The site on this Bacteroidota phosphatase posed a problem of mixed chemistry. Across a short strand, a helix and the neighbouring loops, nonpolar side chains lay among charged ones, so a nanobody had to cover greasy surface while accommodating groups that are costly to strip of water.

Target sequence: MTQTVIFDMDGVIIDSEPLHHISQKKLIQRLGFSQTDEEMQNFIGTSSKNMWQTLKNQYTLPHSVEELMEMGLQSYFEILDQTTIEPIAGVRELIENLSVQKIRLVLASSSERKSIDKVLKLFSLEKYFDCCISGAEFIQSKPHPGIFLAALHKTQTQPHQAVVIEDSTNGIKAAKAAGIFCFGYDNPHSPGQALHLSDCVIDSFLHPGITDIILRK

Starting nanobody: QVQLQESGGGLVQAGGSLRLSCAASGNINSNNAFGWYRQAPGKEREFVAGIDGNGLTVYADSVKGRFTISRDNAKNTVYLQMNSLKPEDTAVYYCAVSRKGVLRLSGSYDYWGQGTQVTVSS

Computed backbone of the complex, before any changes:
Amino acid sequence: MTQTVIFDMDGVIIDSEPLHHISQKKLIQRLGFSQTDEEMQNFIGTSSKNMWQTLKNQYTLPHSVEELMEMGLQSYFEILDQTTIEPIAGVRELIENLSVQKIRLVLASSSERKSIDKVLKLFSLEKYFDCCISGAEFIQSKPHPGIFLAALHKTQTQPHQAVVIEDSTNGIKAAKAAGIFCFGYDNPHSPGQALHLSDCVIDSFLHPGITDIILRK
Amino acid sequence: QVQLQESGGGLVQAGGSLRLSCAASGNINSNNAFGWYRQAPGKEREFVAGIDGNGLTVYADSVKGRFTISRDNAKNTVYLQMNSLKPEDTAVYYCAVSRKGVLRLSGSYDYWGQGTQVTVSS
């Protein structure tokens, strides 16, 4: 019997990649340079730290890499505040339904604590989650299973009593390495998803089979 | 290349039963996931039931408790047992398969059959 459902945030609750793209464009304009869409795409799959180190060197930016990363986060928060944004279609309804069924909900995100808090407050979803775990506070990130093992520990849940909902290759790998059943969400803005590694692929959070699987496990 | 052939449709009275079969041939094995979908006239194709290579099953709410999906890997055949049929179950039923072996809860399957008509009279 499933007792706990663990949600990723980016690409599952919030369709954040387009918003990161907009915030990046605004920030680099303020810093005095520009990138083509192709140039921005060349950094997809690299860390924020490596991207800013490359750009700092290329454009001789006076800021530290840490300062540039913080500026990026604040630019993203400005976009979130200036844009009317909803959760990804159907995910609020799924969260509400699981809560009515008395299933424990956990958020496990690679994002920093500040970003998690901002998004959950923005969507008024914080009340549904028993705990939220930031992967930024771990030495080893996804695909290491640590974040999901921490979720199991905090909820006193065995792996077979939990389900993960993820959209990313590294997140799916992390869930499977933790021994947890994983829904892979087919998000059109998430390039290169290895959905075949998940236990079940979904392209809508409104699909009735999701709750059927969760409740029958 | 995979080919799917549905059979077992027909006319049945409300409350009756039918068993649909989907015979799969070609580049297919026990790891492939199958789904049943249906489309009523003037409506979009909707999910009915799915089964993966490990025997995990899933059902739409409208058929849960009445329909059972199963598979026979030796025959590469998937079945849909439909009990307590209602007039709203009237549709063309389609079988679909994913070569990746993971169950999909969407209409994004790699191969589809031609469909078999199920008509439930009141």

All structures and binding effects here were computed, not measured, and may be mistaken. Numbering is sequential along each chain rather than by an antibody scheme; residues cited above 180 are the target's, and the rest are the binder's.

At the start, CDR3 residues L103 and L105 made backbone hydrogen bonds with V201 in the target's strand, and R104 formed a salt bridge with D186. CDR2 lay against F181 and the helix, where framework K64 paired with D212.

As for L56->I, T57->A, V58->I and S108->G, the binder was predicted to end up binding worse. L56 had rested against F181 and V58 against G209 and I213, while the other two only grazed the target. Isoleucine keeps the nonpolar character, so altered shape may have been the difficulty. The candidate could not be placed reliably, and in all such cases explanations were inferences from the current lead's contacts.

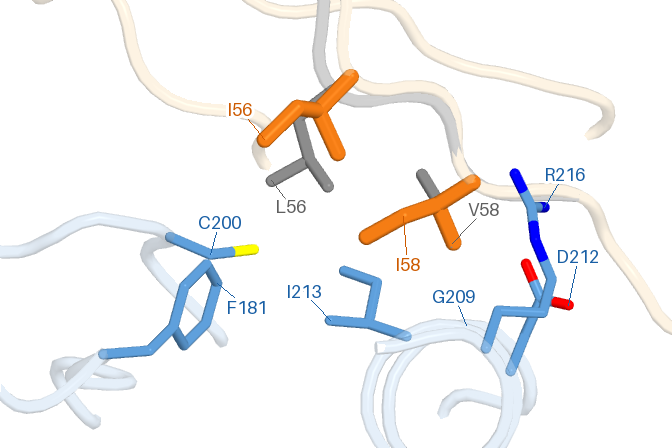
V58->I and L56->I are overlaid on the earlier pose near F181, G209 and I213, with old side chains gray, new ones orange and target residues blue. Here and below, any dashes link polar atoms that lie close in one sampled model; the description keeps to bonds found in a majority of the models.

For L56->M, T57->Y, Y59->G and L105->N, the computed verdict was destabilizing for binding. L105 had nestled among C200, I202, H207, G209 and I210, largely nonpolar surroundings that would probably suit an amide poorly. Glycine might also have loosened the backbone through which Y59 bonded to D212. No dependable complex emerged.

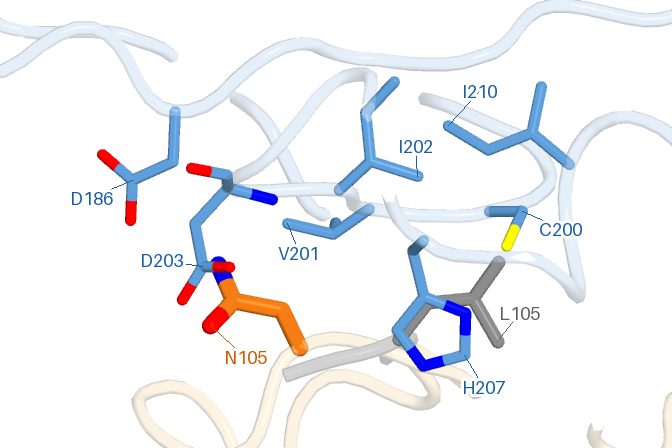
L105->N is overlaid on the earlier pose near target C200, I202 and I210.

Checked in silico, V58->H, V102->Y, R104->Y and S106->L looked like a downgrade. V102 had lain along D199 to V201, and S106 against D203. Larger side chains may have crowded both strand and helix, and tyrosine could not replace R104's charge opposite D186. The new placement was uncertain.

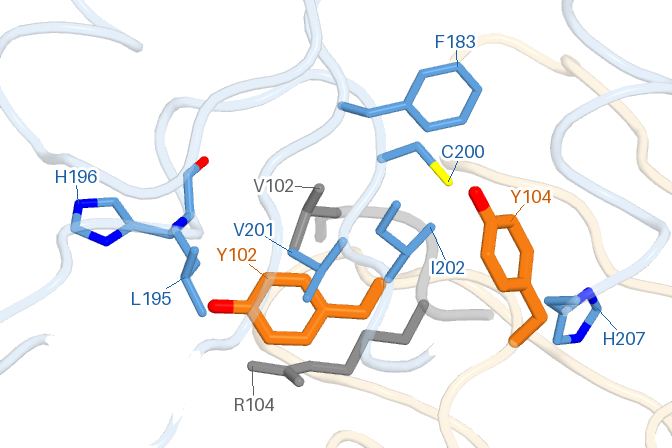
V102->Y and R104->Y are overlaid on the earlier pose near target H196, C200 and V201.

Predicted affinity with V58->T, S98->A, V102->R and L105->E declined from the current lead, still the starting design. S98 had no lasting contact, but the other substitutions put polar or charged groups where hydrocarbon had met the target. Burying glutamate at 105 seemed especially costly, though no trustworthy pose confirmed it.

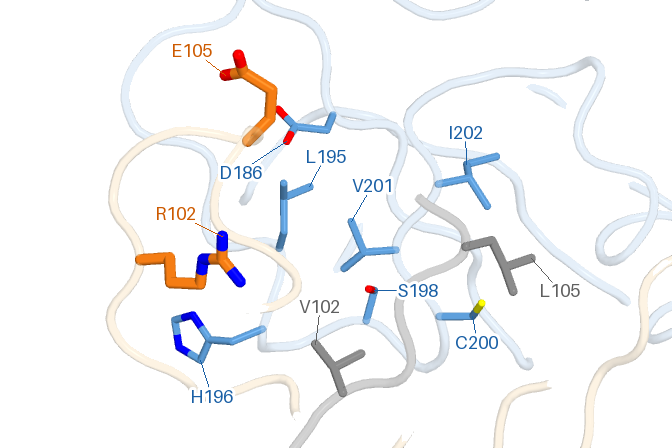
L105->E and V102->R are overlaid on the earlier pose near target C200, V201 and I202.

As for F34->Y, D52->L and V58->A, the modelled binder ended up binding better, and this candidate became the current lead. In CDR2, D52 had brushed the target's D199, whereas L52 lay against C200, plausibly trading charge repulsion for nonpolar contact. The smaller A58 kept G209 but left I213. Position 34, in CDR1, made no steady contact either way, and no substitution could be credited alone.

The binder also shifted. V102 lost its close fit along the strand, G101 gained a backbone bond with V201, L56 reached I213 and L103 reached H207.

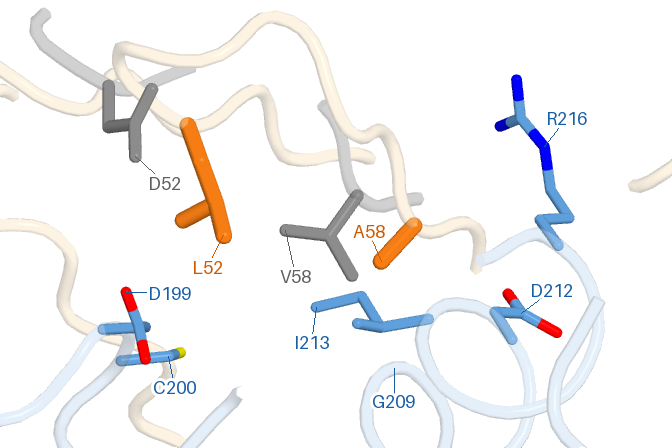
V58->A and D52->L are shown with target D199, C200, G209 and I213.

For T57->I, K100->D and L105->Y, the predicted effect on binding was destabilizing. In the current lead, T57 hydrogen-bonded to R216, K100 skimmed H196 and S198, and L105 now lay along S204, L206 and H207. Losing the threonine hydroxyl or fitting a ring against that loop could have hurt, but the candidate's geometry remained unresolved.

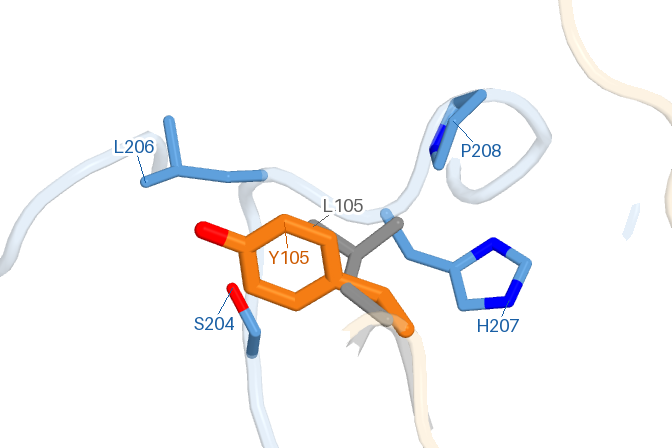
L105->Y is shown with target S204, L206, H207 and P208.

Checked in silico, L52->D, N54->Y, Y59->H and R104->K looked like a large downgrade. An acid returned to position 52, near C200 and the acidic D199. R104 had bridged both D186 and D203, and lysine, although positive, lacks arginine's broad array of hydrogen-bond donors. Without a reliable complex, these remained only plausible causes.

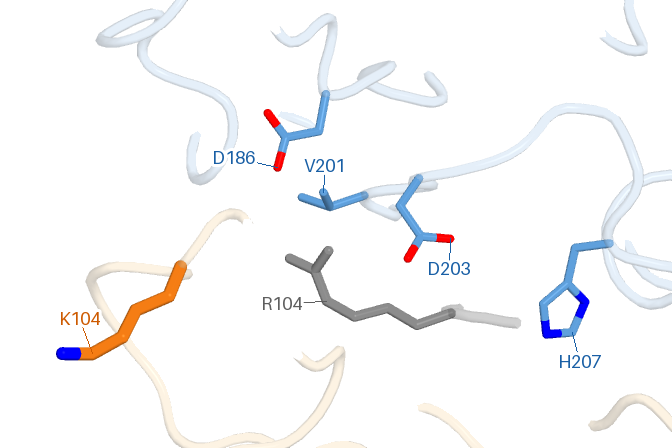
R104->K is overlaid on the earlier pose near target D186 and D203.

Predicted affinity with L52->I, Y59->V, L103->G and R104->K fell far below the current lead. L103 had touched C200, H207, G209 and I213 while its backbone paired with V201. Glycine would remove that side chain and make the backbone more flexible, a likely contributor to the absence of a settled pose.

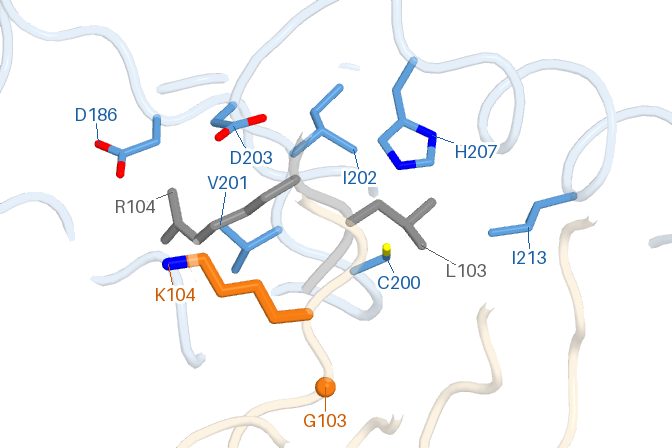
L103->G and R104->K are overlaid on the earlier pose near target C200, D203 and H207.

As for L52->E, T57->Q, G101->F and R104->E, the binder was expected to bind far worse. Glutamate at 104 would face the two aspartates that arginine had paired with, and at 52 it would replace a nonpolar contact with C200. Phenylalanine might also have obstructed G101's backbone approach to V201. No credible arrangement was found.

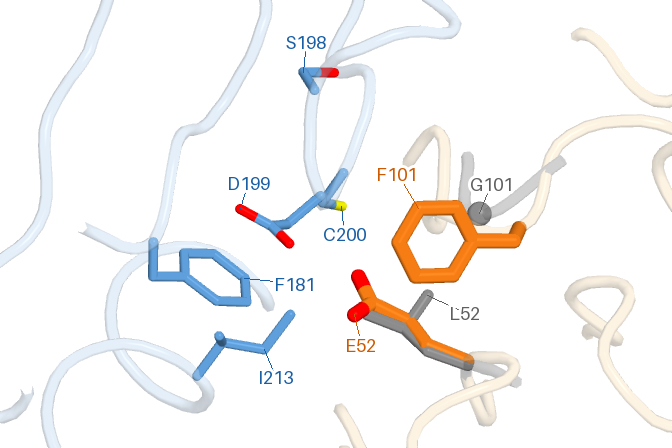
G101->F and L52->E are overlaid on the earlier pose near target S198, D199 and C200.

For T57->S, L103->I, R104->Q and S106->Q, the computed verdict was strongly destabilizing for binding. Neutral glutamine could not keep R104's salt bridges, and isoleucine, which branches next to the backbone, may have fitted L103's place beside the strand poorly. The new contacts could not be established.

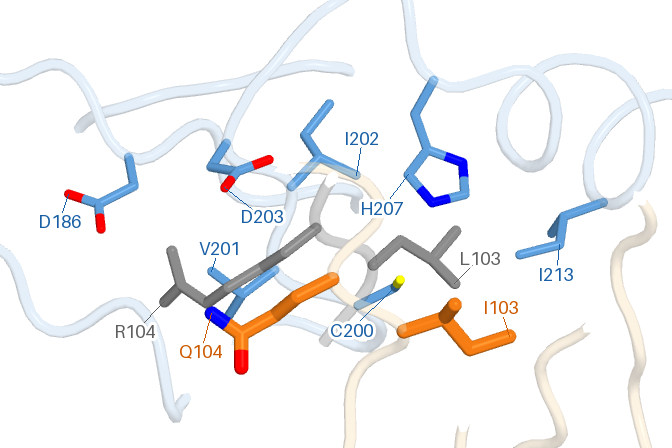
L103->I and R104->Q are overlaid on the earlier pose near target D186, C200 and D203.

Checked in silico, L56->W, T57->E, K100->T and V102->I looked like a major downgrade. K100 and V102 had been marginal contacts, which pointed tentatively to CDR2. Tryptophan may have been too bulky for L56's seat against F181 and I213. Glutamate could in principle have paired with R216, but no dependable pose supported that.

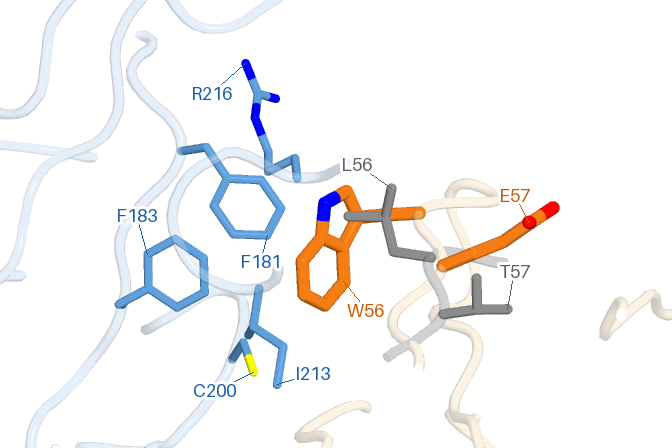
L56->W and T57->E are shown with target F181, I213 and R216.

Predicted affinity with S98->D, R99->L, K100->R and Y109->W improved greatly, and all four were carried into the current lead. None of these new CDR3 residues touched the target steadily, and of the old ones only K100 had grazed it. Elsewhere, N54 gained a hydrogen bond to the backbone of D199, L56 reached C200 and A58 reached I213. Meanwhile G101 lost its bond to V201, L103 left I213 and R104 lost its bridge to D186. These exchanges did not clearly explain so large a gain; an effect on loop conformation was one possibility.

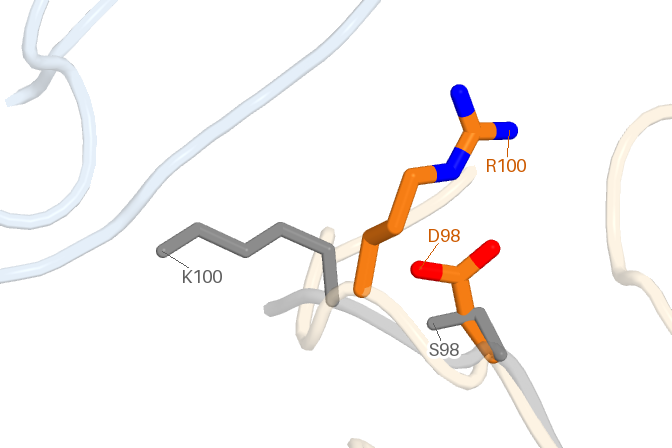
K100->R and S98->D are shown with the old binder overlaid on the new pose and no target residue near enough to draw.

As for L56->T, Y59->I and R104->N, the modelled binder ended up binding much worse. L56 had spanned F181, C200 and I213, a patch that the shorter, more polar threonine would probably cover poorly. The candidate also gave up the tyrosine lying against R216 and the charge paired with D203, and its position was left uncertain.

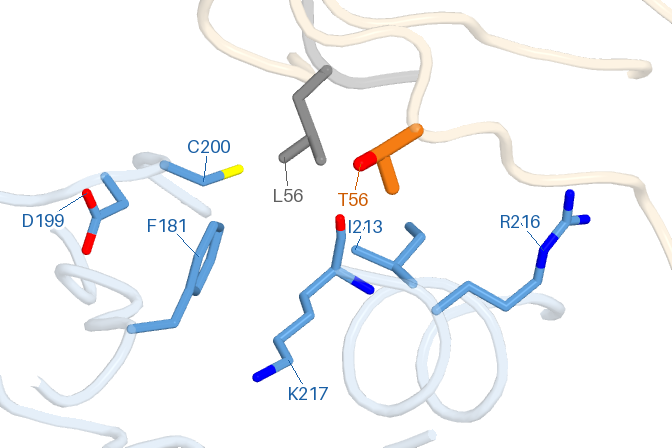
L56->T is shown with target F181, C200 and I213.

For L52->S, A58->V, R100->K and W109->Y, the prediction was strongly destabilizing for binding. S52 lost the contact with C200, V58 touched I213 but not G209, K100 met H196, and position 109 still had no steady partner. The binder shifted, bringing V102 to H196, R104 to V201 and L105 to C200, but separating F47 from P208, N54 from D199 and L56 from C200. This partly resembled the starting arrangement, suggesting that D98 and L99, both retained, could not hold the newer one alone.

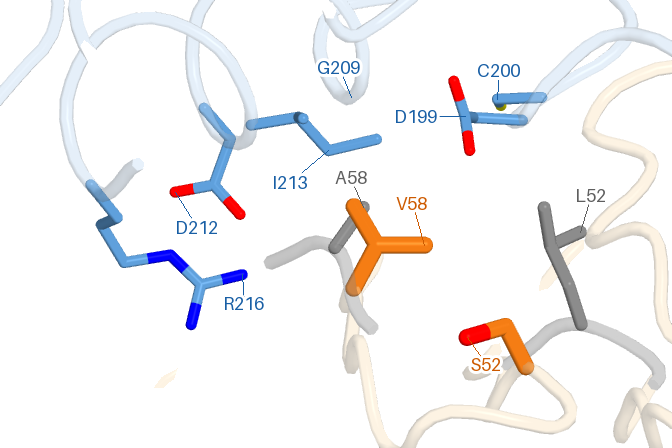
A58->V and L52->S are shown with target C200, G209 and I213.

Predicted affinity with L52->N, L56->V, L103->A and R104->Q declined steeply from the current lead. All three leucines had converged on C200, so shorter or polar replacements probably dismantled a shared nonpolar cluster, while glutamine removed the charge facing D203. No reliable binding mode emerged.

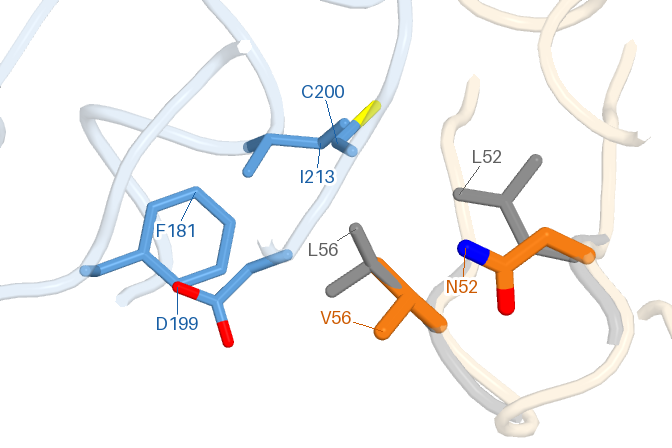
L56->V and L52->N are overlaid on the earlier pose near target F181, C200 and I213.

The best design overall combined F34->Y, D52->L and V58->A with S98->D, R99->L, K100->R and Y109->W. It was predicted to bind far better than the start, through a confidently modelled interface.

Final sequence: QVQLQESGGGLVQAGGSLRLSCAASGNINSNNAYGWYRQAPGKEREFVAGILGNGLTAYADSVKGRFTISRDNAKNTVYLQMNSLKPEDTAVYYCAVDLRGVLRLSGSWDYWGQGTQVTVSS

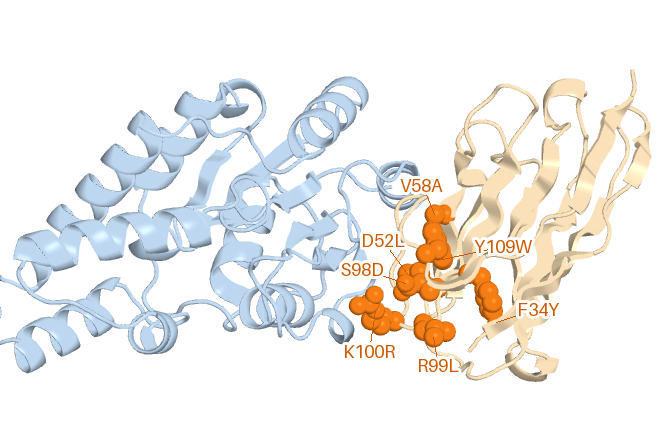
The final complex is shown with the target pale blue, the binder pale orange and side chains that differ from the start as orange spheres.

The predictions favored a nonpolar centre with polar contacts around it. Binder leucines at 52, 56 and 103 gathered around target C200, with a small alanine at 58 against the helix and F47 and L105 beside H207. L103 made backbone bonds with V201, and L105 with D203. Around them, R104 and K64 supplied positive partners for D203 and D212, while N54, T57 and Y59 hydrogen-bonded to D199, R216 and D212, respectively. D98, L99, R100 and W109 were favored as a set despite making no steady contact.

The predictions disfavored candidates that made position 52 polar or acidic, replaced the leucines at 56, 103 or 105, or exchanged R104, even for lysine. Because every candidate carried several substitutions, these preferences described combinations, and the weight of any single position remained an inference.